# Mutating a minibinder against RsfS

The target is ribosomal silencing factor RsfS from Silvanigrellales.

Target sequence: MNANTMKTTITVGDKELSHEDLAMLAIAVALDKKAVRPTAMDLRSVGAFTELFSIVSASNPRQVYAVAEAIRQFFKSRLGIMPVSVDGLESCTWVLIDYGFLFVHVFQEPTRELYQLEQLWSKAHIIPVSEEKCQELYQEVVENTNTVLSGESEFSQNSMA

Starting binder: MTKEEIFEIYAKDVREKIRAVKGDKPITFKEGVEGLFDYIEENNLFELTGDDKPQIPMLILSN

Backbone model:
């Protein structure tokens, strides 16, 4: 158990991000890497191991790895957030990035169909995922962190993910 | 037997199988879910419903 589970928001520049915002942000990064079928779940009402799931699908192990790595690097570089653990990188059929309050699941589609985590916790609240709102949130975070970064790294601006 | 007593038996069996491979290291969320599904398949536990399945991983991880 981590004392960080007491925090309800994280501040990035002028922006204050809820745990739900972070779940959506993980999805937004995954969608940017062409992952599909995003699902967000609120497990706080069902007494689970974490507060939130973000679940996405990728088409092959290479894409699973790329999606998972993009999420980890975005959270690290933009938010200063490191995972408690990462499980499944060896095979990349199912990678779990454990942030404590949030489990990010990156699945190959057949493995997702096998375990159907949405069905296992069918009583959890499904948080609606809007790709437009995900893109807006992603852009807001990039803009709020580019102001800090651009003061020091203008020469590398061309490779922004 | 009550559902809770049955679920404790299933959870114990799954924990024992996982620990036989990895020893006393903590069982991860992924291992608990994978272990549950392997156990269902191996034992033909077609009687488990969707509502019942989440209780078993919770019991596996709580011990």
């Amino acid at each position: 158990m981590n004392a960080n589970t007491m925090k309800t928001t994280i501040t990035v520049g002028d922006k204050e991000l809820s745990h739900e915002d972070l779940a959506m942000l993980a999805i937004a990064v995954a969608l940017d890497k062409k992952a599909v079928r995003p699902t967000a779940m609120d497990l706080r009402s069902v007494g689970a191991f974490t507060e939130l799931f973000s679940i996405v699908s990728a088409s092959n192990p290479r894409q699973v790895y790329a999606v998972a790595e993009a999420i980890r690097q975005f959270f690290k570089s933009r938010l200063g957030i490191m995972p408690v653990s990462v499980d499944g990188l060896e095979s990349c059929t199912w990678v779990l990035i454990d942030y404590g309050f949030l489990f990010v699941h990156v699945f190959q589609e057949p493995t997702r169909e096998l375990y159907q985590l949405e069905q296992l916790w069918s009583k959890a609240h499904i948080i609606p995922v809007s790709e437009e709102k995900c893109q807006e949130l992603y852009q807001e975070v990039v803009e709020n962190t580019n102001t800090v970064l651009s003061g020091e790294s203008e020469f590398s601006q061309n490779s922004m993910a | 037997m009550t559902k809770e007593e049955i679920f404790e038996i299933y959870a114990k069996d799954v924990r024992e199988k996982i620990r036989a491979v990895k020893g006393d290291k903590p069982i991860t969320f992924k291992e608990g879910v994978e272990g549950l599904f392997d156990y269902i398949e191996e034992n033909n536990l077609f009687e488990l419903t969707g509502d019942d399945k989440p209780q078993i991983p919770m019991l596996i991880l709580s011990n």

All structures here are computer models, and every effect on binding is predicted from them rather than measured.

## K30->A

Does K30->A affect how the binder binds the target?

Prediction: It seems to; binding weakens. K30, in the binder's second helix, rests against target D87 and W94. Alanine lacks that reach, and the mutant has no reliable docked pose. The starting design remains the running best.

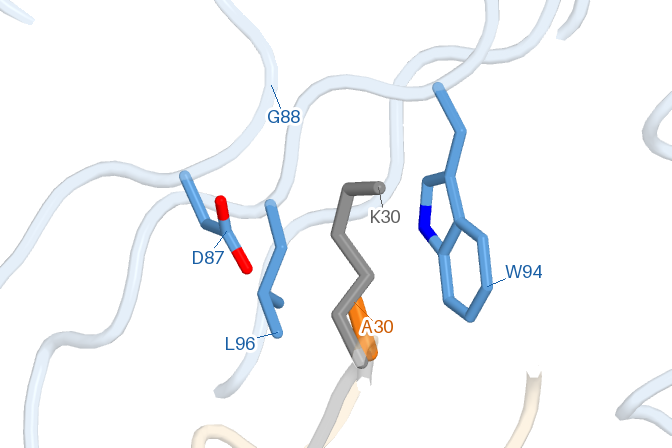
K30->A near target D87, G88, W94 and L96, with the old side chain gray, the new one orange and target residues blue. Dashes in these pictures mark polar contacts in a single prediction; some don't hold up in repeat predictions, and the text doesn't count them.

## D51->I

Does D51->I tend to improve or spoil binding?

Prediction: It tends to spoil it, badly. D51, in the binder's third helix, only grazes target S122 and K123, yet isoleucine leaves the placement uncertain. A greasy side chain may suit these polar neighbours poorly. We keep aspartate.

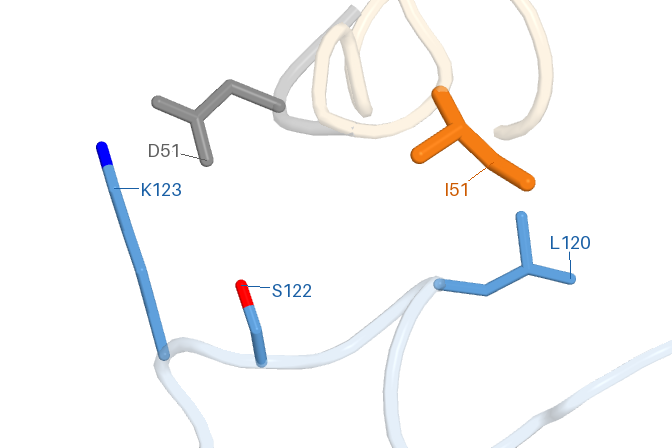
D51->I, overlaid on the earlier pose, near target L120, S122 and K123.

## F29->I

True or false: with F29->I, the binder no longer binds as well as the running best.

Prediction: True, it binds less well. From the second helix, F29 contacts target F49, F53, W94, L96, F103, H105 and W121. Isoleucine loses W94, L96 and H105, suggesting it underfills this largely aromatic pocket. Phenylalanine stays.

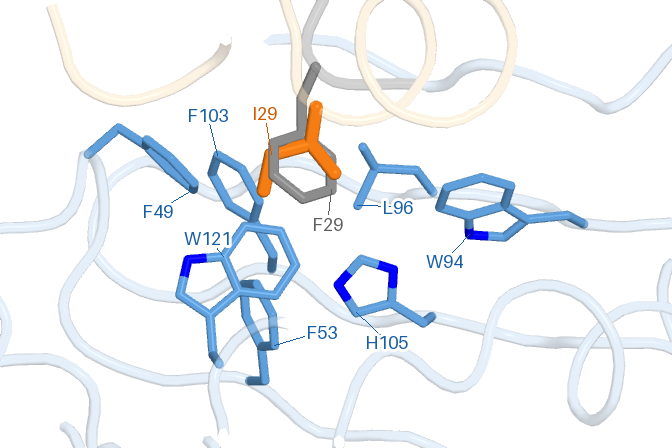
F29->I among target F49, F53, W94, L96, F103, H105 and W121.

## P54->A

Is P54->A a gain-of-affinity mutation?

Prediction: Yes, affinity improves greatly. Both residues touch target L120 and W121 from the third helix, so the local contacts do not explain the gain. Alanine may steady the helix by restoring the backbone NH that proline lacks. Elsewhere, binder T28 now nestles against target D87, while binder E31 comes near that like charge. This mutant becomes the running best.

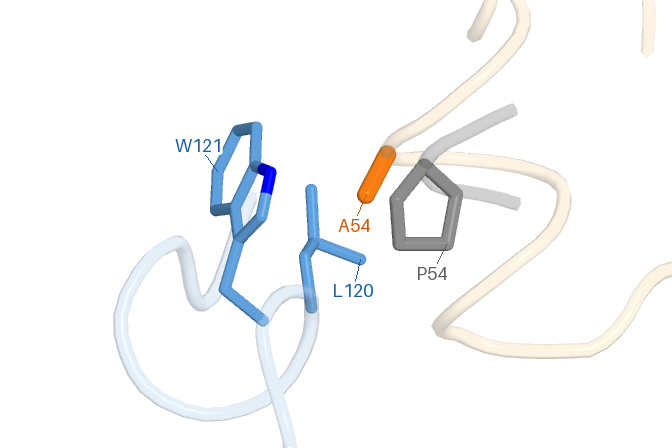
P54->A beside target L120 and W121.

## F37->S

Is binding gained or reduced with F37->S?

Prediction: Reduced. F37, in the second helix, spans target Y115 and L120. Serine reaches only Y115, and binder A54 also loses L120. New contacts elsewhere apparently cannot replace this hydrophobic cover, so F37 stays.

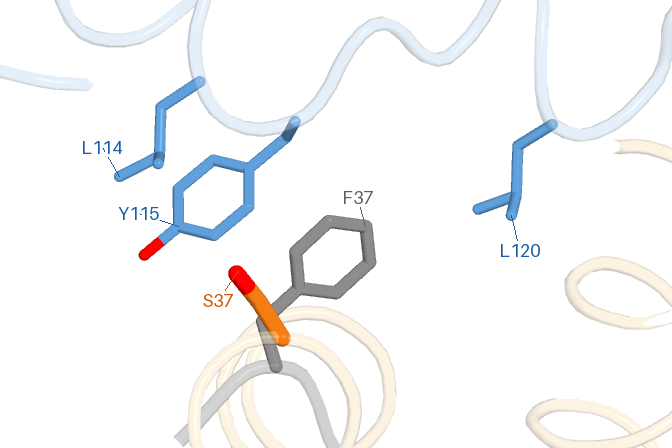
F37->S near target L114, Y115 and L120.

## V33->E

Tell me whether V33->E affects binding.

Prediction: It seems to; binding weakens sharply. V33, in the second helix, sits against target W94 and Y115. Glutamate yields no convincing complex, plausibly because burying a charge against these rings is costly. We keep valine.

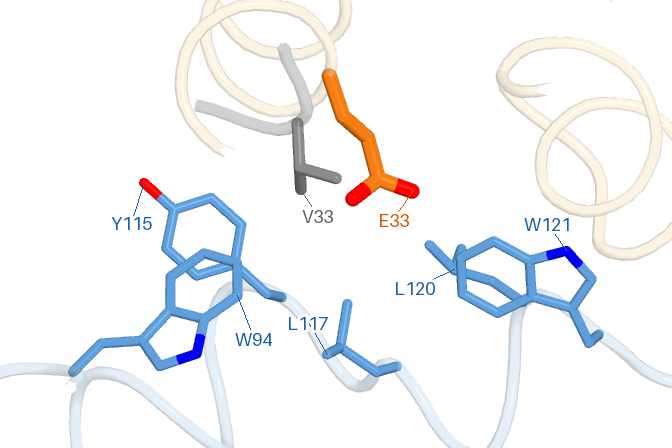
V33->E, overlaid on the earlier pose, near target W94, Y115, L117, L120 and W121.

## F29->Y

Would you expect F29->Y to improve or spoil binding?

Prediction: It tends to improve it. Tyrosine keeps most of the pocket contacts, trades target W94 for L117 and hydrogen-bonds to W121. A ring with a polar tip seems to suit the site. Binder M58 also gains target W121, and binder D51 exchanges a hydrogen bond to target S122 for a salt bridge with K123. The new running best carries P54->A + F29->Y.

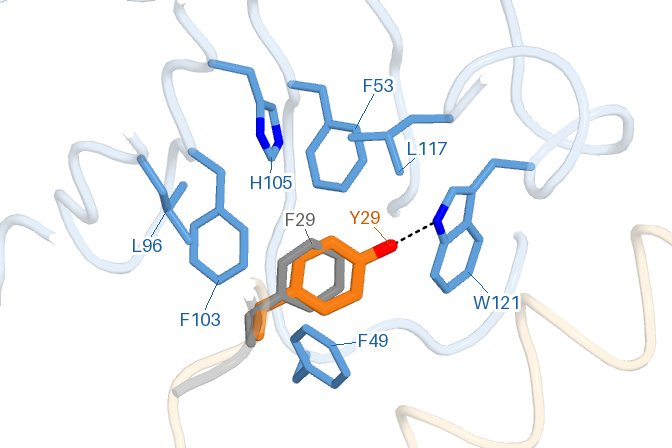
F29->Y among target F49, F53, L96, F103, H105, L117 and W121.

## L61->W

True or false: with L61->W, the binder falls behind the running best.

Prediction: True, it binds less well. L61, in the third helix, leans on target F49. Tryptophan keeps that contact and adds F103, so lost contacts are not the explanation; its bulk may fit awkwardly. Leucine stays.

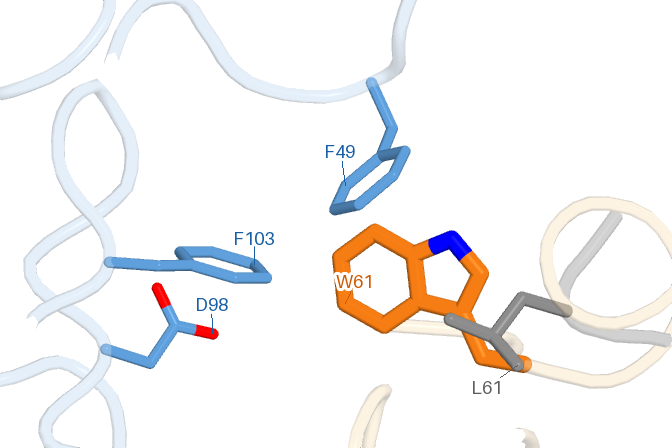
L61->W near target F49, D98 and F103.

## F37->H

Does F37->H count as a gain-of-affinity mutation?

Prediction: No, it reduces affinity. Histidine holds target Y115 and picks up L114 but, like serine, loses L120. The smaller, more polar ring is probably a poorer cover for this patch. We keep F37.

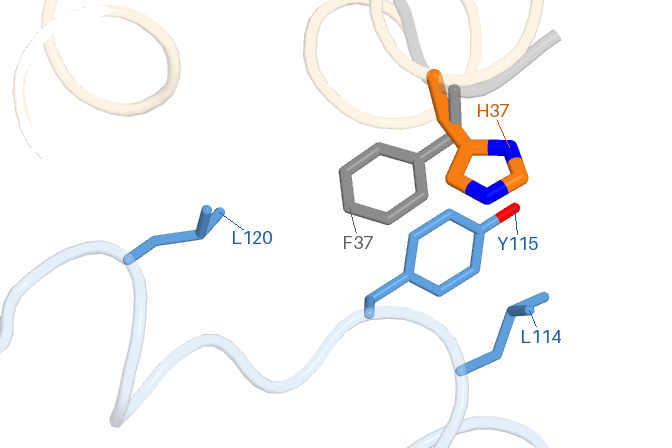
F37->H beside target L114, Y115 and L120.

## E34->K

With E34->K, is binding gained or reduced?

Prediction: Greatly reduced. In the running best, second-helix E34 lies against target W94 and Y115; lysine retains only Y115. Binder K30 gains a salt bridge to target D87, but binder F37 loses target L120. Reversing the charge may unsettle how the helix sits. E34 stays.

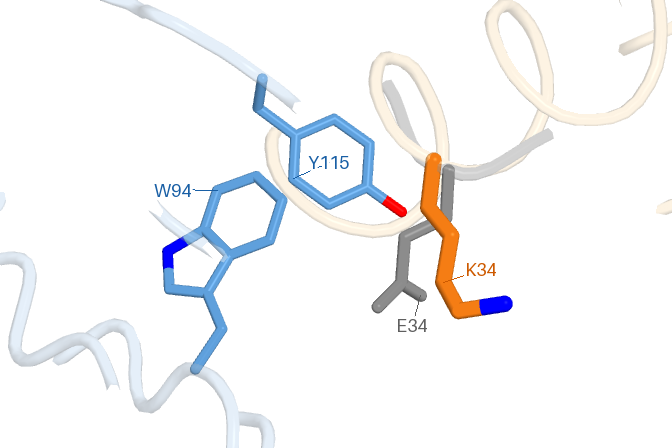
E34->K beside target W94 and Y115.

## K30->A with Y29 and A54 present

Does K30->A affect binding in this background?

Prediction: It seems to; binding weakens severely. K30 now runs along target D87, G88, W94 and L96, and alanine again leaves the docking unresolved. The long side chain probably helps seat the helix, so we retain it.

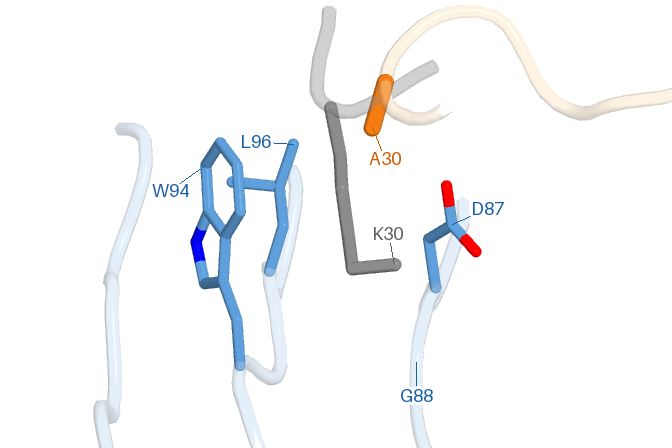
K30->A, overlaid on the earlier pose, near target D87, G88, W94 and L96.

## Y29->S

Could you tell me whether Y29->S tends to improve or spoil binding?

Prediction: It tends to spoil it, by a wide margin. No dependable pose emerges. Serine has a hydroxyl, but presumably leaves the pocket empty and cannot reach target W121 as tyrosine does. Y29 stays.

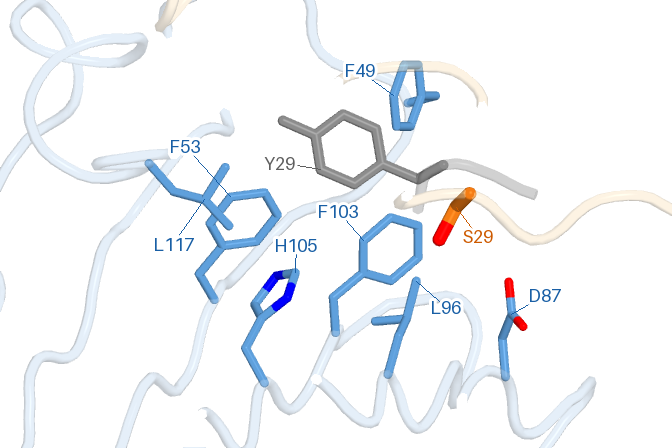
Y29->S, overlaid on the earlier pose, near target F49, F53, D87, L96, F103, H105 and L117.

## F37->L

True or false: with F37->L, the binder no longer matches the running best.

Prediction: True, it binds far less well. Leucine keeps target Y115 but loses L120, so being hydrophobic seems insufficient without phenylalanine's reach. The contacts do not explain why the drop exceeds serine's. F37 stays.

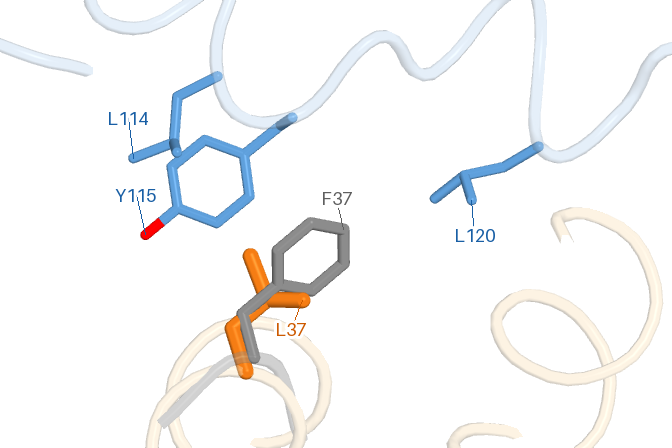
F37->L near target L114, Y115 and L120.

## Y29->M

Is Y29->M a gain-of-affinity mutation?

Prediction: No, it cuts affinity steeply. The mutant cannot be placed with confidence. Flexible methionine offers neither a flat ring for the target's aromatic pocket nor a hydroxyl, which may be why. We keep tyrosine.

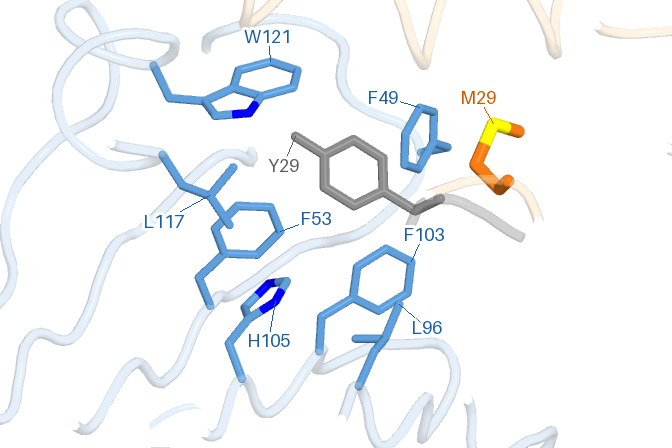
Y29->M, overlaid on the earlier pose, among target F49, F53, L96, F103, H105, L117 and W121.

## M58->H

Is binding gained or reduced with M58->H?

Prediction: Reduced. From the third helix, M58 touches target F49 and W121, whereas histidine touches only F49. A pliable, nonpolar chain likely fits against both rings more easily. Methionine stays.

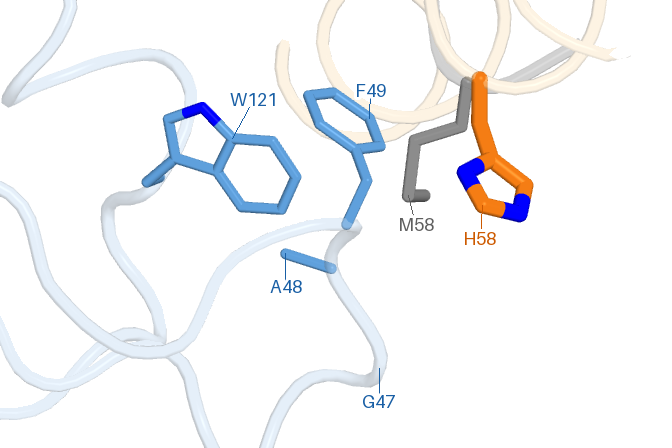
M58->H near target G47, A48, F49 and W121.

## E34->R

Tell me whether E34->R affects binding.

Prediction: It seems to; binding weakens. Like lysine, arginine keeps target Y115 and loses W94, while binder K30 pairs with target D87. Binder F37 holds target L120 this time, perhaps softening the loss. E34 stays.

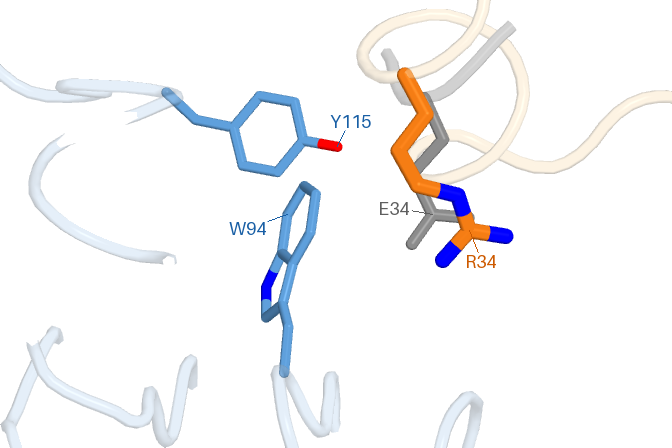
E34->R beside target W94 and Y115.

## V33->G

Does V33->G tend to improve or spoil binding?

Prediction: It tends to spoil it, markedly. The binding pose becomes doubtful. Glycine removes the side chain that meets target W94 and Y115, and may also loosen the helix. We keep valine.

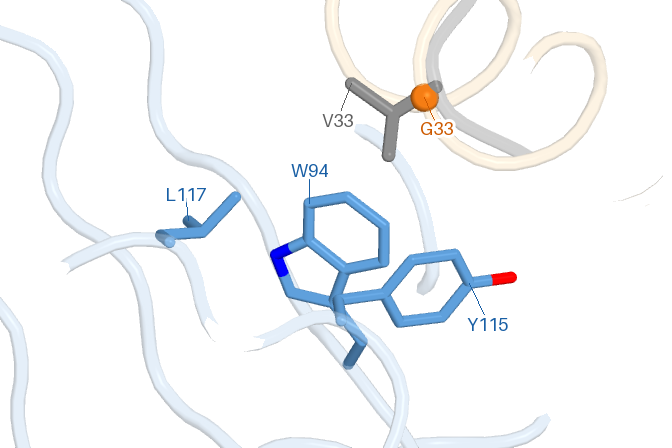
V33->G near target W94, Y115 and L117.

## D51->E

True or false: with D51->E, the binder binds less well than the running best.

Prediction: False; it binds about as well. Both acids lie against target K123 and form a salt bridge with it, suggesting that charge matters more than length here. The running best keeps D51.

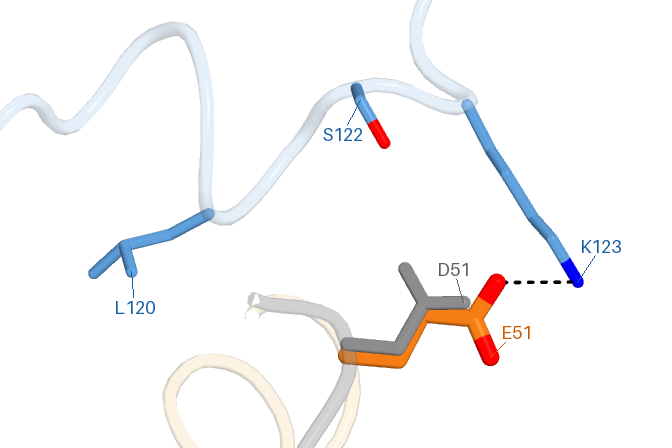
D51->E near target L120, S122 and K123.

## What the target wants

The overall best design carries P54->A + F29->Y and is predicted to bind far better than the start, with a confidently modelled interface.

Final binder: MTKEEIFEIYAKDVREKIRAVKGDKPITYKEGVEGLFDYIEENNLFELTGDDKAQIPMLILSN

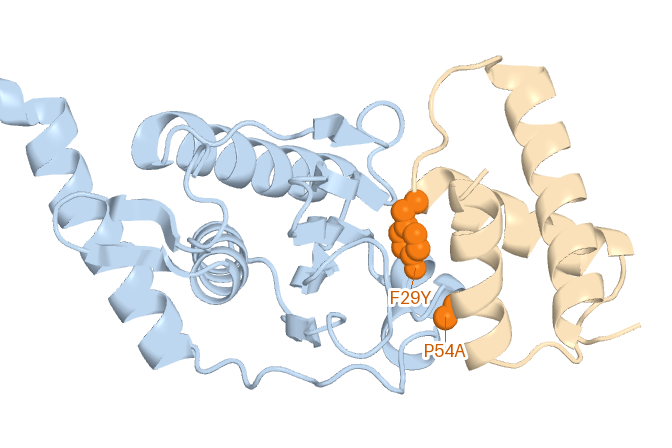
The final complex, with the target pale blue, the binder pale orange and the side chains that differ from the start as orange spheres.

The predictions favor an aromatic anchor at binder position 29, preferably tyrosine, filling the pocket around target F49, F53 and F103 and hydrogen-bonding to W121. Along the same helix they favor long K30 beside target D87 and W94, nonpolar V33 and acidic E34 against target W94 and Y115, and F37 spanning target Y115 and L120.

In the binder's third helix, they favor either acid at 51 facing target K123, alanine over proline at 54, and flexible, nonpolar M58 and L61 against target F49.

The models argue against nonaromatic residues at 29, shortening K30 or F37, glutamate or glycine at 33, positive charge at 34, isoleucine at 51, histidine at 58 and tryptophan at 61.